# A Two-Helix Minibinder on a Knr4/Smi1-like Domain: Residue Changes at the Interface

The most distinctive residue of this site is a glycine. It sits in an exposed loop of the target, a Knr4/Smi1-like domain-containing protein from Acetivibrio, and having no side chain it leaves open surface where a partner's large side chains can settle. Around it lie several acidic residues, a few tyrosines and the chain's C-terminal end. The binder is a minibinder of 64 residues that meets this surface with two helices. Every structure here, and every gain, loss or lack of change, is a computed estimate and not a measurement.

Target sequence: MDYKEQILKLIQDYGEEDDFTGVSNSANILKVEEMLGLKLPKSYKWFIENYGHGGINGVEVYGISKADIPSCVRHTNNYRQYGLPVELVVIENCDEWLYCIDTGKMVDDECPIVRWDKNSKSTFLSFNNFYEYLYNRFNDNID

Starting binder sequence: GLSPEEKAERLARMFEEIKQAWKRWTFLFRARDAEGTEELNRAVRQQRAYAKRLVDEYRAVKAQ

Structure prediction before any mutation:
Amino acid sequence: MDYKEQILKLIQDYGEEDDFTGVSNSANILKVEEMLGLKLPKSYKWFIENYGHGGINGVEVYGISKADIPSCVRHTNNYRQYGLPVELVVIENCDEWLYCIDTGKMVDDECPIVRWDKNSKSTFLSFNNFYEYLYNRFNDNID
Amino acid sequence: GLSPEEKAERLARMFEEIKQAWKRWTFLFRARDAEGTEELNRAVRQQRAYAKRLVDEYRAVKAQ
Repeated sequence: MDYKEQILKLIQDYGEEDDFTGVSNSANILKVEEMLGLKLPKSYKWFIENYGHGGINGVEVYGISKADIPSCVRHTNNYRQYGLPVELVVIENCDEWLYCIDTGKMVDDECPIVRWDKNSKSTFLSFNNFYEYLYNRFNDNID
Repeated sequence: GLSPEEKAERLARMFEEIKQAWKRWTFLFRARDAEGTEELNRAVRQQRAYAKRLVDEYRAVKAQ
């Protein structure tokens, strides 16, 4: 069973409808890419299309919320003011660090996920792609 | 220890408490994202710590 299938099972088993903002169309994703000035990986676009913004089990993943400015854009632009590298897209705020998509290292329409430490401004590779990231984050706080 | 029936019943109750704890965390997290106050920062951290303690207790009971 691949990571995508495992993510779907976790959402089925632990999730509720109000955990996510919901389906977004592809035109809204193109607007996100325009606002960021970056191309997004296929797996993250899948997440936004099907779930928008949200999460389960103590995880909140940015994307397209119901606000005028998509949450991933708002938070990425905010942290660019504080030294976030321009190729990183903020997808989760973990207080001391951010999980980010590294669009500067896209291969086969996928990108690694890094953590960016807010204080040291250091970047560490954390997951090989968005599906691995999302599975591990959603699974971290269950049996 | 607990009987199998008592264990299953306790785990089900704890699971529901954990789900509600994470839903409260999500509410606080979204409120902080919108209005960013020191009170909300503390509440988010405290709720996450509480939810994690519930998960630890659940794992301990399950392992018995």

The glycine is the target's G58. In the starting model, the binder's W22 and W25, both on helix 1, lie against it, W22 also touching the target's N57 and N141 and W25 its V59 and E60. Further along helix 1, the binder's F15 meets the target's Y14, and F29 meets E60. Charge surrounds these contacts: the binder's K19, K23, R30 and R32 pair with acidic target residues, while D33 hydrogen-bonds to Y62 and H75. Helix 2 contributes less, chiefly through the binder's R48, R59 and K62 near G58, I142 and D143 of the target. Each mutant below is built on the current lead and compared with it.

1. The first mutant joins two swaps, D33E on helix 1 and R53Q on helix 2. The pair is predicted to stabilize the complex, a plain gain, and it becomes the current lead. In the starting design, the binder's D33 hydrogen-bonds to the target's Y62 and H75 and rests against Y62; E33 keeps both hydrogen bonds. Position 53 has no lasting contact with the target before or after. Elsewhere, the binder's W22, R30 and K52 gain hydrogen bonds to the target's N141, D18 and N141 respectively. Glutamate keeps the negative charge on a longer side chain, which may suit this polar pocket, but the two swaps are not separated, so neither earns the credit alone.

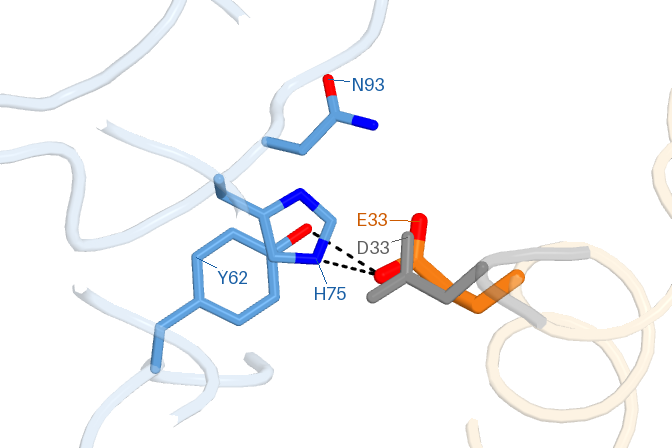
Close-up of the binder's D33E swap beside the target's Y62, H75 and N93, with the old side chain in gray, the new one in orange and the target's residues in blue. Here and below, any dashes link polar atoms that lie close in one sampled model; only those that persist from model to model count as bonds in the text.

2. The next mutant carries S3T, in the loop before helix 1. The swap is predicted to be tolerated, with no real change, and the current lead stays. Neither S3 nor T3 has a lasting contact with the target. Both are small and polar, and at a position away from the interface the extra methyl group probably has little to act on.

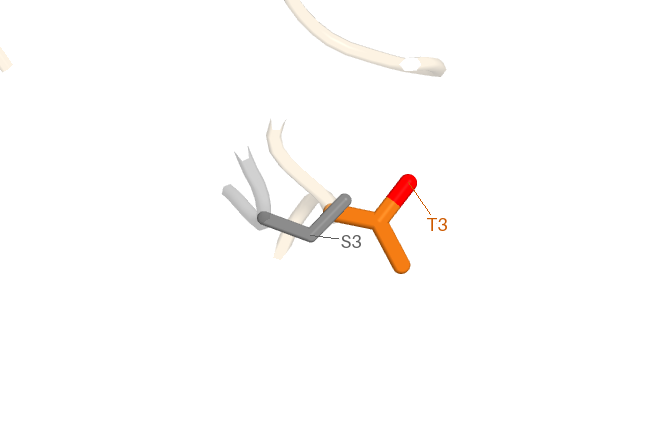
Close-up of the binder's S3T swap, with no target residue close enough to be drawn.

3. This mutant carries R45H on helix 2. By the model it is about as likely to bind as the current lead, which is kept. R45 makes no lasting contact with the target, whereas H45 hydrogen-bonds to the target's D95 and lies against it. The new contact brings no predicted gain. One possible reason is that histidine gives up arginine's full positive charge near an acidic residue, offsetting what the contact adds.

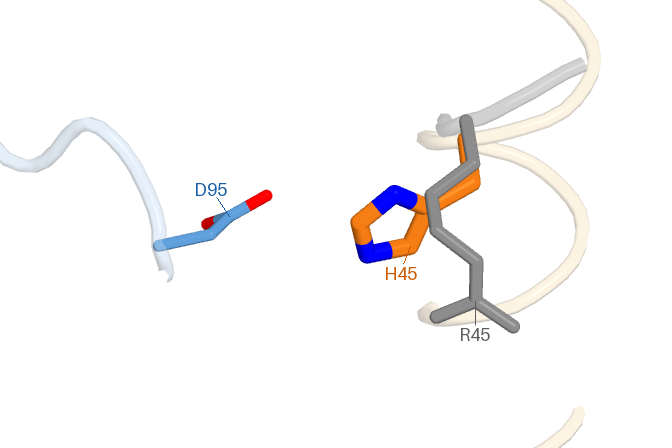
Close-up of the binder's R45H swap beside the target's D95.

4. Here R30K on helix 1 is combined with R59P on helix 2. The double mutant is predicted to destabilize the complex by a large margin, and the current lead stands. The binder's R30 hydrogen-bonds to the backbone of the target's D18 and D19 and both touches and salt-bridges E60; K30 keeps only a faint contact with E60. R59 hydrogen-bonds to the backbone of the target's D140, I142 and D143, and P59 loses all of this. Lysine preserves the charge but offers fewer hydrogen-bonding groups, and proline tends to disturb a helix, so either swap could be responsible. The pair alone cannot say which.

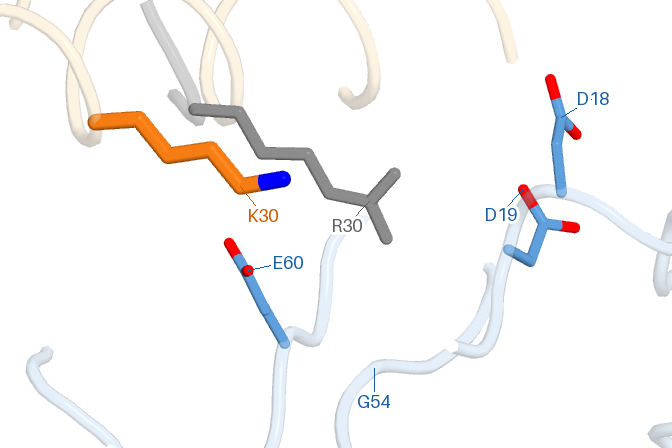
Close-up of the binder's R30K swap beside the target's D18, D19, G54 and E60.

5. Position 59 changes again, now alone, as R59T. The predicted effect is neutral, and the current lead is retained. Where the binder's R59 hydrogen-bonds to the backbone of the target's D140, I142 and D143, T59 keeps a single hydrogen bond, to D143. Threonine is shorter and uncharged, so arginine's reach and charge seem dispensable here. The large loss in the previous mutant therefore probably does not come simply from the missing arginine contacts at 59; the proline itself or R30K remains a candidate.

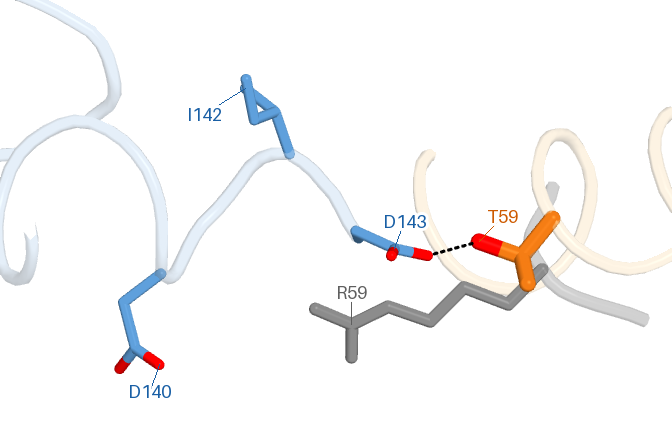
Close-up of the binder's R59T swap beside the target's D140, I142 and D143.

6. The next mutant has one swap, F15M, on helix 1. It is expected to be a stronger binder, by a plain margin, and becomes the current lead. The binder's F15 lies against the target's Y14 alone; M15 still does so and also reaches I142. Because this swap is made singly, the predicted gain belongs to it. Methionine is hydrophobic like phenylalanine but more flexible, which plausibly helps it fit against both the aromatic and the aliphatic neighbor.

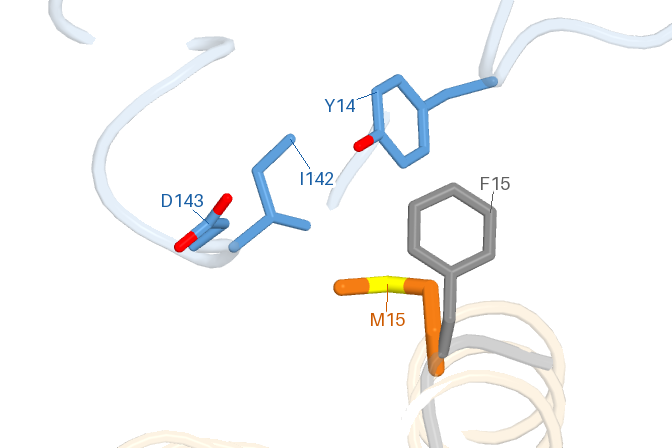
Close-up of the binder's F15M swap beside the target's Y14, I142 and D143.

7. R45H returns on the new background, joined by Y58R, also on helix 2. Together they are predicted to be tolerated, with no clear gain or loss, and the lead does not change. H45 again hydrogen-bonds to the target's D95 and rests on it, while R58, replacing a tyrosine without lasting contact, only grazes I142. Elsewhere the binder's V55 comes to lie against I142, and K23 loses its salt bridge with the target's D19. These modest gains and the lost charge pair may cancel, though the model does not isolate either swap's share.

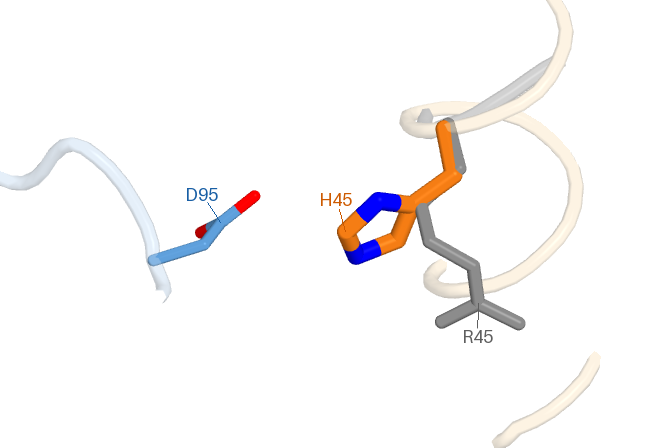
Close-up of the binder's R45H swap beside the target's D95.

8. This mutant combines W22N on helix 1 with K62R on helix 2. It is predicted to be severely damaging, and the current lead stays in place. In that lead, the binder's W22 covers the target's N57, G58 and N141 and hydrogen-bonds to the backbone of N141, while K62 salt-bridges D143. The model finds no reliable placement for the double mutant, so its new contacts cannot be read. Asparagine is small and polar where tryptophan is large and aromatic, which may explain much of the loss; K62R keeps the positive charge, but its own effect is not resolved.

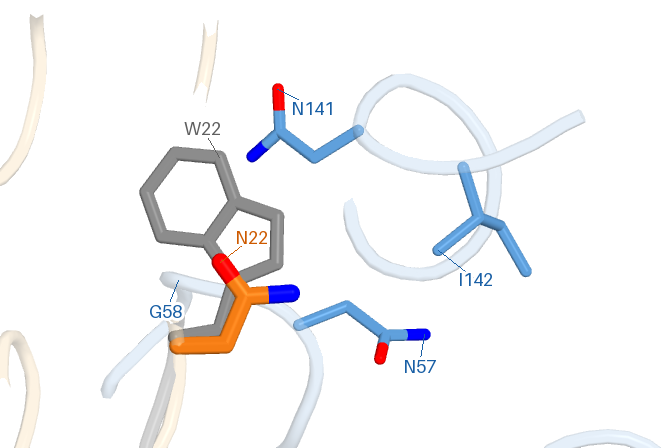
Close-up of the binder's W22N swap, laid onto the earlier design's pose, beside the target's N57, G58, N141 and I142.

9. E38P, near the start of helix 2, is paired with R45H. The model rates this mutant level with the current lead, which is kept. Position 38 has no lasting contact with the target as glutamate or as proline. H45 lies against the target's D95, this time without a hydrogen bond. Proline is often accommodated in the first turn of a helix, which may be why the change at 38 costs nothing visible.

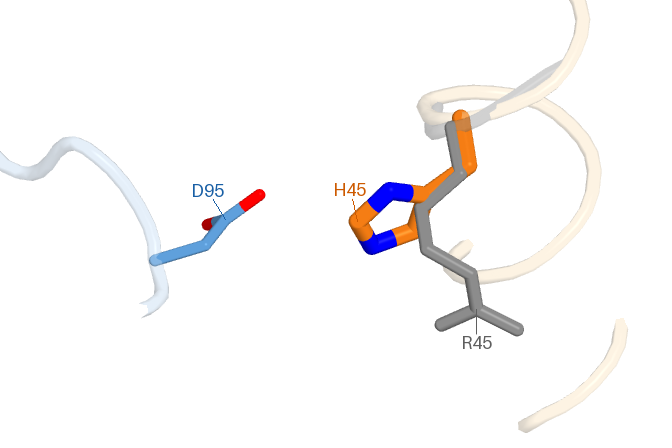
Close-up of the binder's R45H swap beside the target's D95.

10. Two swaps come together here, M15V on helix 1 and Y58K on helix 2. The predicted effect is close to nil, so the current lead remains. The binder's M15 sits against the target's Y14 and I142, and the shorter V15 touches both only weakly. K58, by contrast, hydrogen-bonds to the backbone of I142 and salt-bridges D143, where Y58 has no lasting contact. The binder's I18 and W25 also gain contact, with the target's I142 and E60. The positive charge at 58 may compensate for the smaller side chain at 15, but without single mutants this stays a guess.

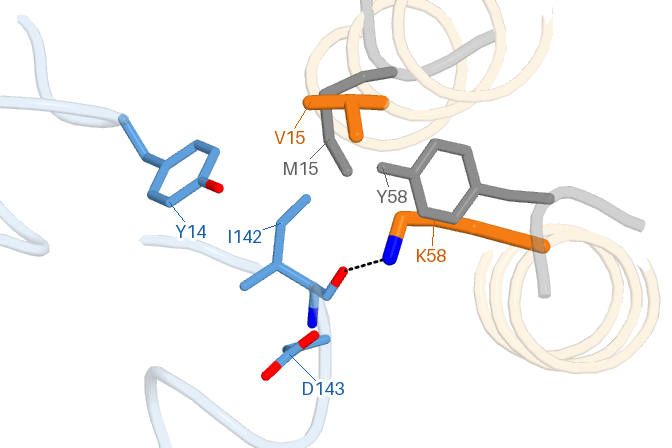
Close-up of the binder's M15V and Y58K swaps beside the target's Y14, I142 and D143.

11. E38P is now made alone. It is predicted to be tolerated, neither strengthening nor weakening binding to any clear degree, and the lead is unchanged. Position 38 still has no lasting contact with the target. Elsewhere the binder's R45 moves against the target's D95 and salt-bridges E96, while K23 loses its salt bridge with D19. One charge pair gained and one lost would fit a neutral result.

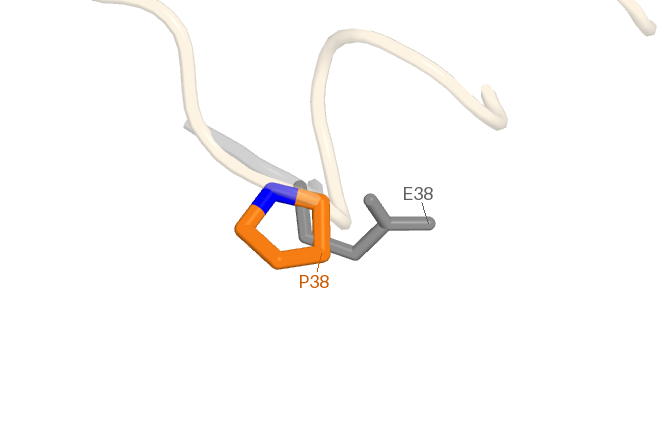
Close-up of the binder's E38P swap, with no target residue close enough to be drawn.

12. This mutant changes helix 1 twice, with K19V and F29K. By the model it is far less likely to bind, and the current lead holds. The binder's K19 lies along the target's Y14, and F29 rests on E60. No trustworthy pose emerges for the mutant, so the replacement contacts are unknown. The swaps remove a positive charge near acidic target residues and an aromatic ring near E60; either loss could matter, and the pair does not tell them apart.

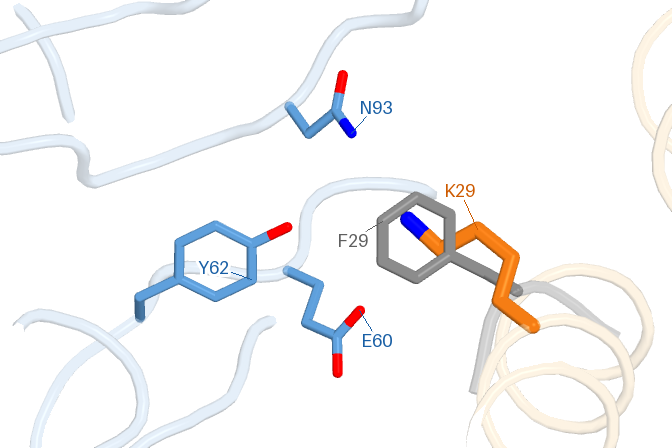
Close-up of the binder's F29K swap beside the target's E60, Y62 and N93.

13. W25L and F29I both trim aromatic side chains on helix 1. The mutant is expected to be a much weaker binder, leaving the current lead as it was. The binder's W25 covers the target's G58 and V59, but L25 only brushes G58. I29 still rests on E60, as F29 does. Some contacts appear elsewhere, including a salt bridge from the binder's E33 to the target's R74, yet M15 loses Y14, W22 loses its hydrogen bond to N141 and K23 no longer lies against E16. Losing two aromatic rings is a likely cause, with the shares unknown.

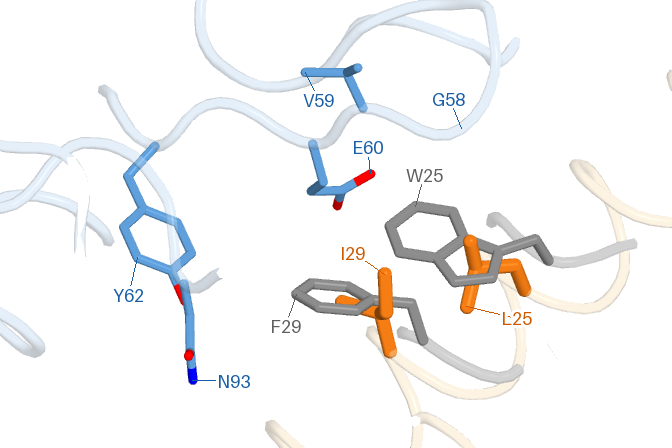
Close-up of the binder's W25L and F29I swaps beside the target's G58, V59, E60, Y62 and N93.

14. R45H is tried by itself on the current lead. It is predicted to be neutral, and the lead is not replaced. H45 lies against the target's D95, where R45 has no lasting contact, while the binder's K52 loses its hydrogen bond to N141. The small gain and small loss may balance.

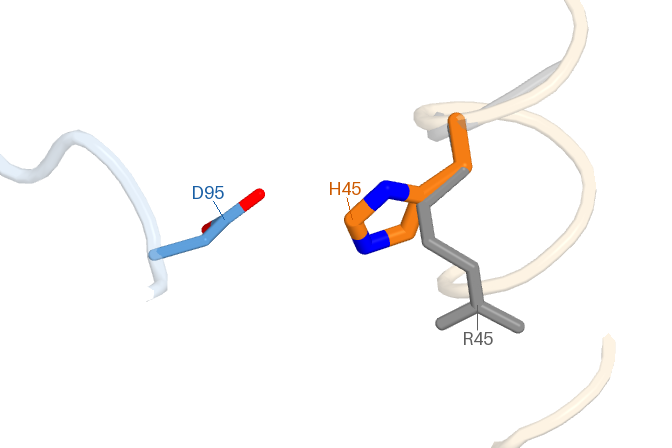
Close-up of the binder's R45H swap beside the target's D95.

15. Position 29 is changed alone, as F29M. The swap is predicted to be highly damaging, and the current lead stays. The binder's F29 rests firmly on the target's E60, whereas M29 makes only slight contact with E60 and N93. Elsewhere M15 loses I142, and W22 and R30 lose hydrogen bonds to the backbone of N141 and D18; the binder's own E16 also comes near the target's E16, like charge facing like. Methionine is hydrophobic and fairly large, so the missing feature is probably the aromatic ring.

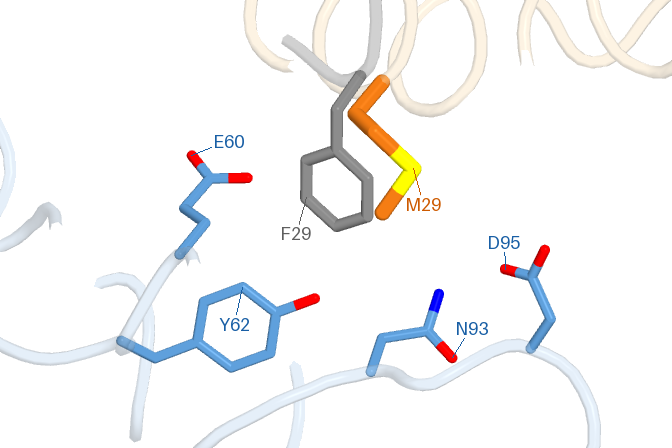
Close-up of the binder's F29M swap beside the target's E60, Y62, N93 and D95.

16. I18M and T26I are combined on helix 1. The pair is predicted to destabilize the complex strongly, so the current lead is kept. M18 retains a weak contact with the target's I142 but loses the one I18 has with N141. I26 makes more contact than T26, lying against G58 and E60. The local changes do not explain so large a loss. Contacts do disappear elsewhere, with the binder's M15, W22 and K23 giving up I142, N141 and E16 of the target, but which swap causes this is unclear.

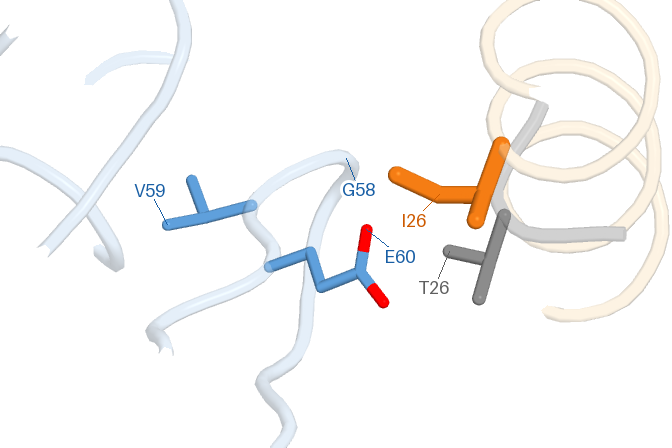
Close-up of the binder's T26I swap beside the target's G58, V59 and E60.

17. This mutant reverses a charge on helix 1 with K19E. The predicted effect is strongly negative, and the current lead remains. The binder's K19 lies along the target's Y14; E19 hardly meets it. M15 also loses Y14, and K23 loses its salt bridges with D18 and D19, while W25 gains contact with E60. A negative side chain near the target's acidic residues probably brings repulsion where lysine brings attraction.

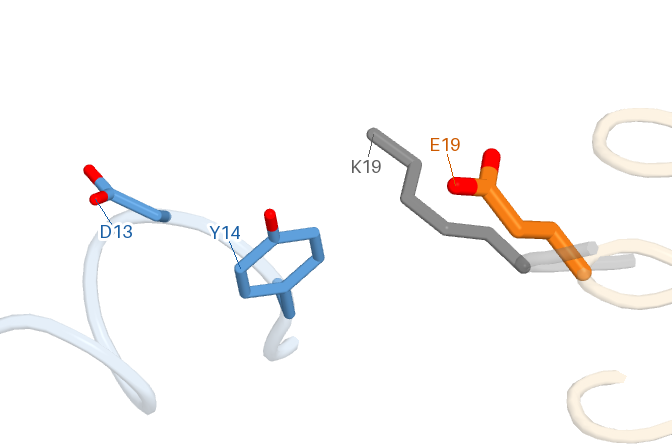
Close-up of the binder's K19E swap beside the target's D13 and Y14.

18. Another charge reversal, K52E, falls on helix 2. This one is predicted to be tolerated, with no meaningful change, and the lead stays as it is. The binder's K52 hydrogen-bonds to the target's N141, and E52 makes no lasting contact. K23 also loses its salt bridge with D18. The partner at 52 is an uncharged asparagine, which may be why the sign of the charge matters little here.

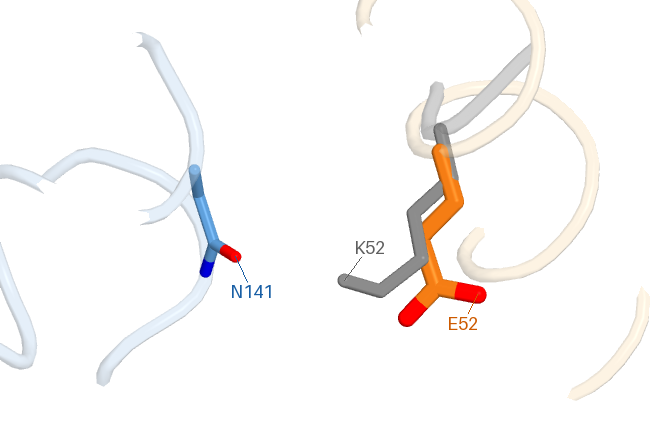
Close-up of the binder's K52E swap beside the target's N141.

19. W22S returns to the tryptophan over the glycine loop. It is predicted to be very damaging, and the current lead is unchanged. The binder's W22 covers the target's N57, G58 and N141 and hydrogen-bonds to the backbone of N141; with S22 the model again reaches no dependable pose. As the only swap present, it accounts for the predicted loss by itself. Serine, like asparagine before it, is too small and polar to replace the broad aromatic surface, a likely reason for both results.

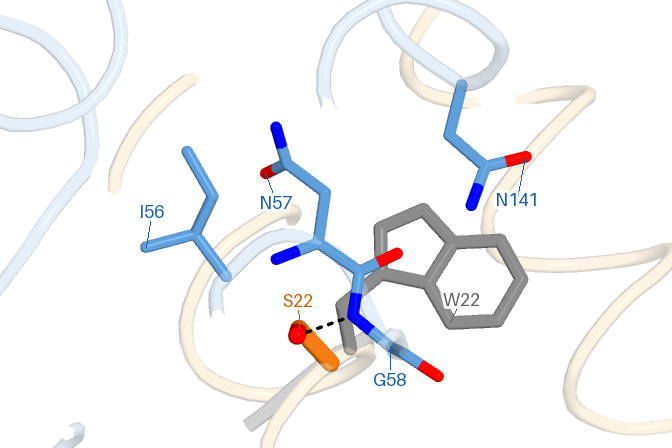
Close-up of the binder's W22S swap beside the target's I56, N57, G58 and N141.

The best design overall is therefore the mutant from the sixth trial, which carries D33E, R53Q and F15M. It is predicted to bind far better than the starting design, and its modelled interface is confident.

Final binder sequence: GLSPEEKAERLARMMEEIKQAWKRWTFLFRAREAEGTEELNRAVRQQRAYAKQLVDEYRAVKAQ

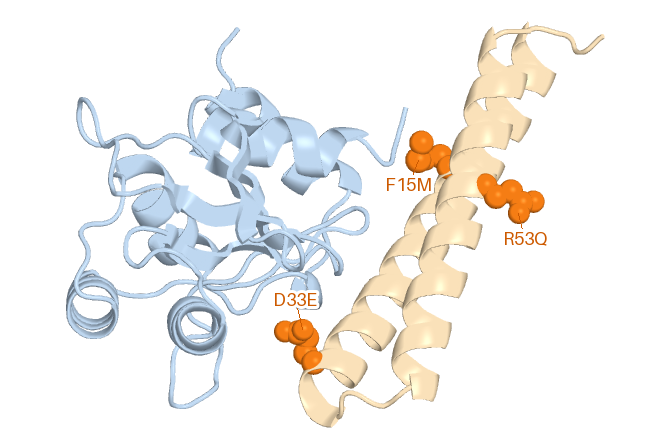
The whole final complex, with the target in pale blue, the binder in pale orange and the side chains that differ from the start shown as orange spheres.

What this target wants from a binder, as far as the predictions go, is a first helix that presents aromatic surface flanked by positive charge. Over the target's N57, G58 and N141, they favor keeping tryptophan at binder position 22; small polar replacements are heavily penalized, once in a pair and once alone. At 29, beside E60, they favor phenylalanine: lysine, isoleucine and methionine all accompany large losses, although only methionine is tested singly. W25 probably belongs to the same aromatic surface, but its one replacement comes together with a change at 29.

At 15, facing Y14 and I142, a flexible hydrophobic side chain is favored, with methionine predicted to be better than phenylalanine. Valine appears only alongside Y58K, so its own merit is open. At 19, the predictions favor lysine and warn against glutamate; valine is seen only in a damaging pair. K23 and R30 also face the target's acidic residues, so keeping their positive charge is sensible, though K23 is never changed and R30 only together with R59P. At 33, an acidic side chain suits Y62 and H75, and glutamate is part of a favorable pair.

Helix 2 is more forgiving. Changes at 38, 45, 52 and 58 are predicted to be roughly neutral, as is threonine at 59, while proline at 59 is best avoided because it occurs in a strongly damaging pair. New contacts there, such as histidine against D95, do not by themselves bring a predicted gain. The predictions favor protecting the aromatic and positive positions of helix 1 first, and using helix 2 for cautious variation.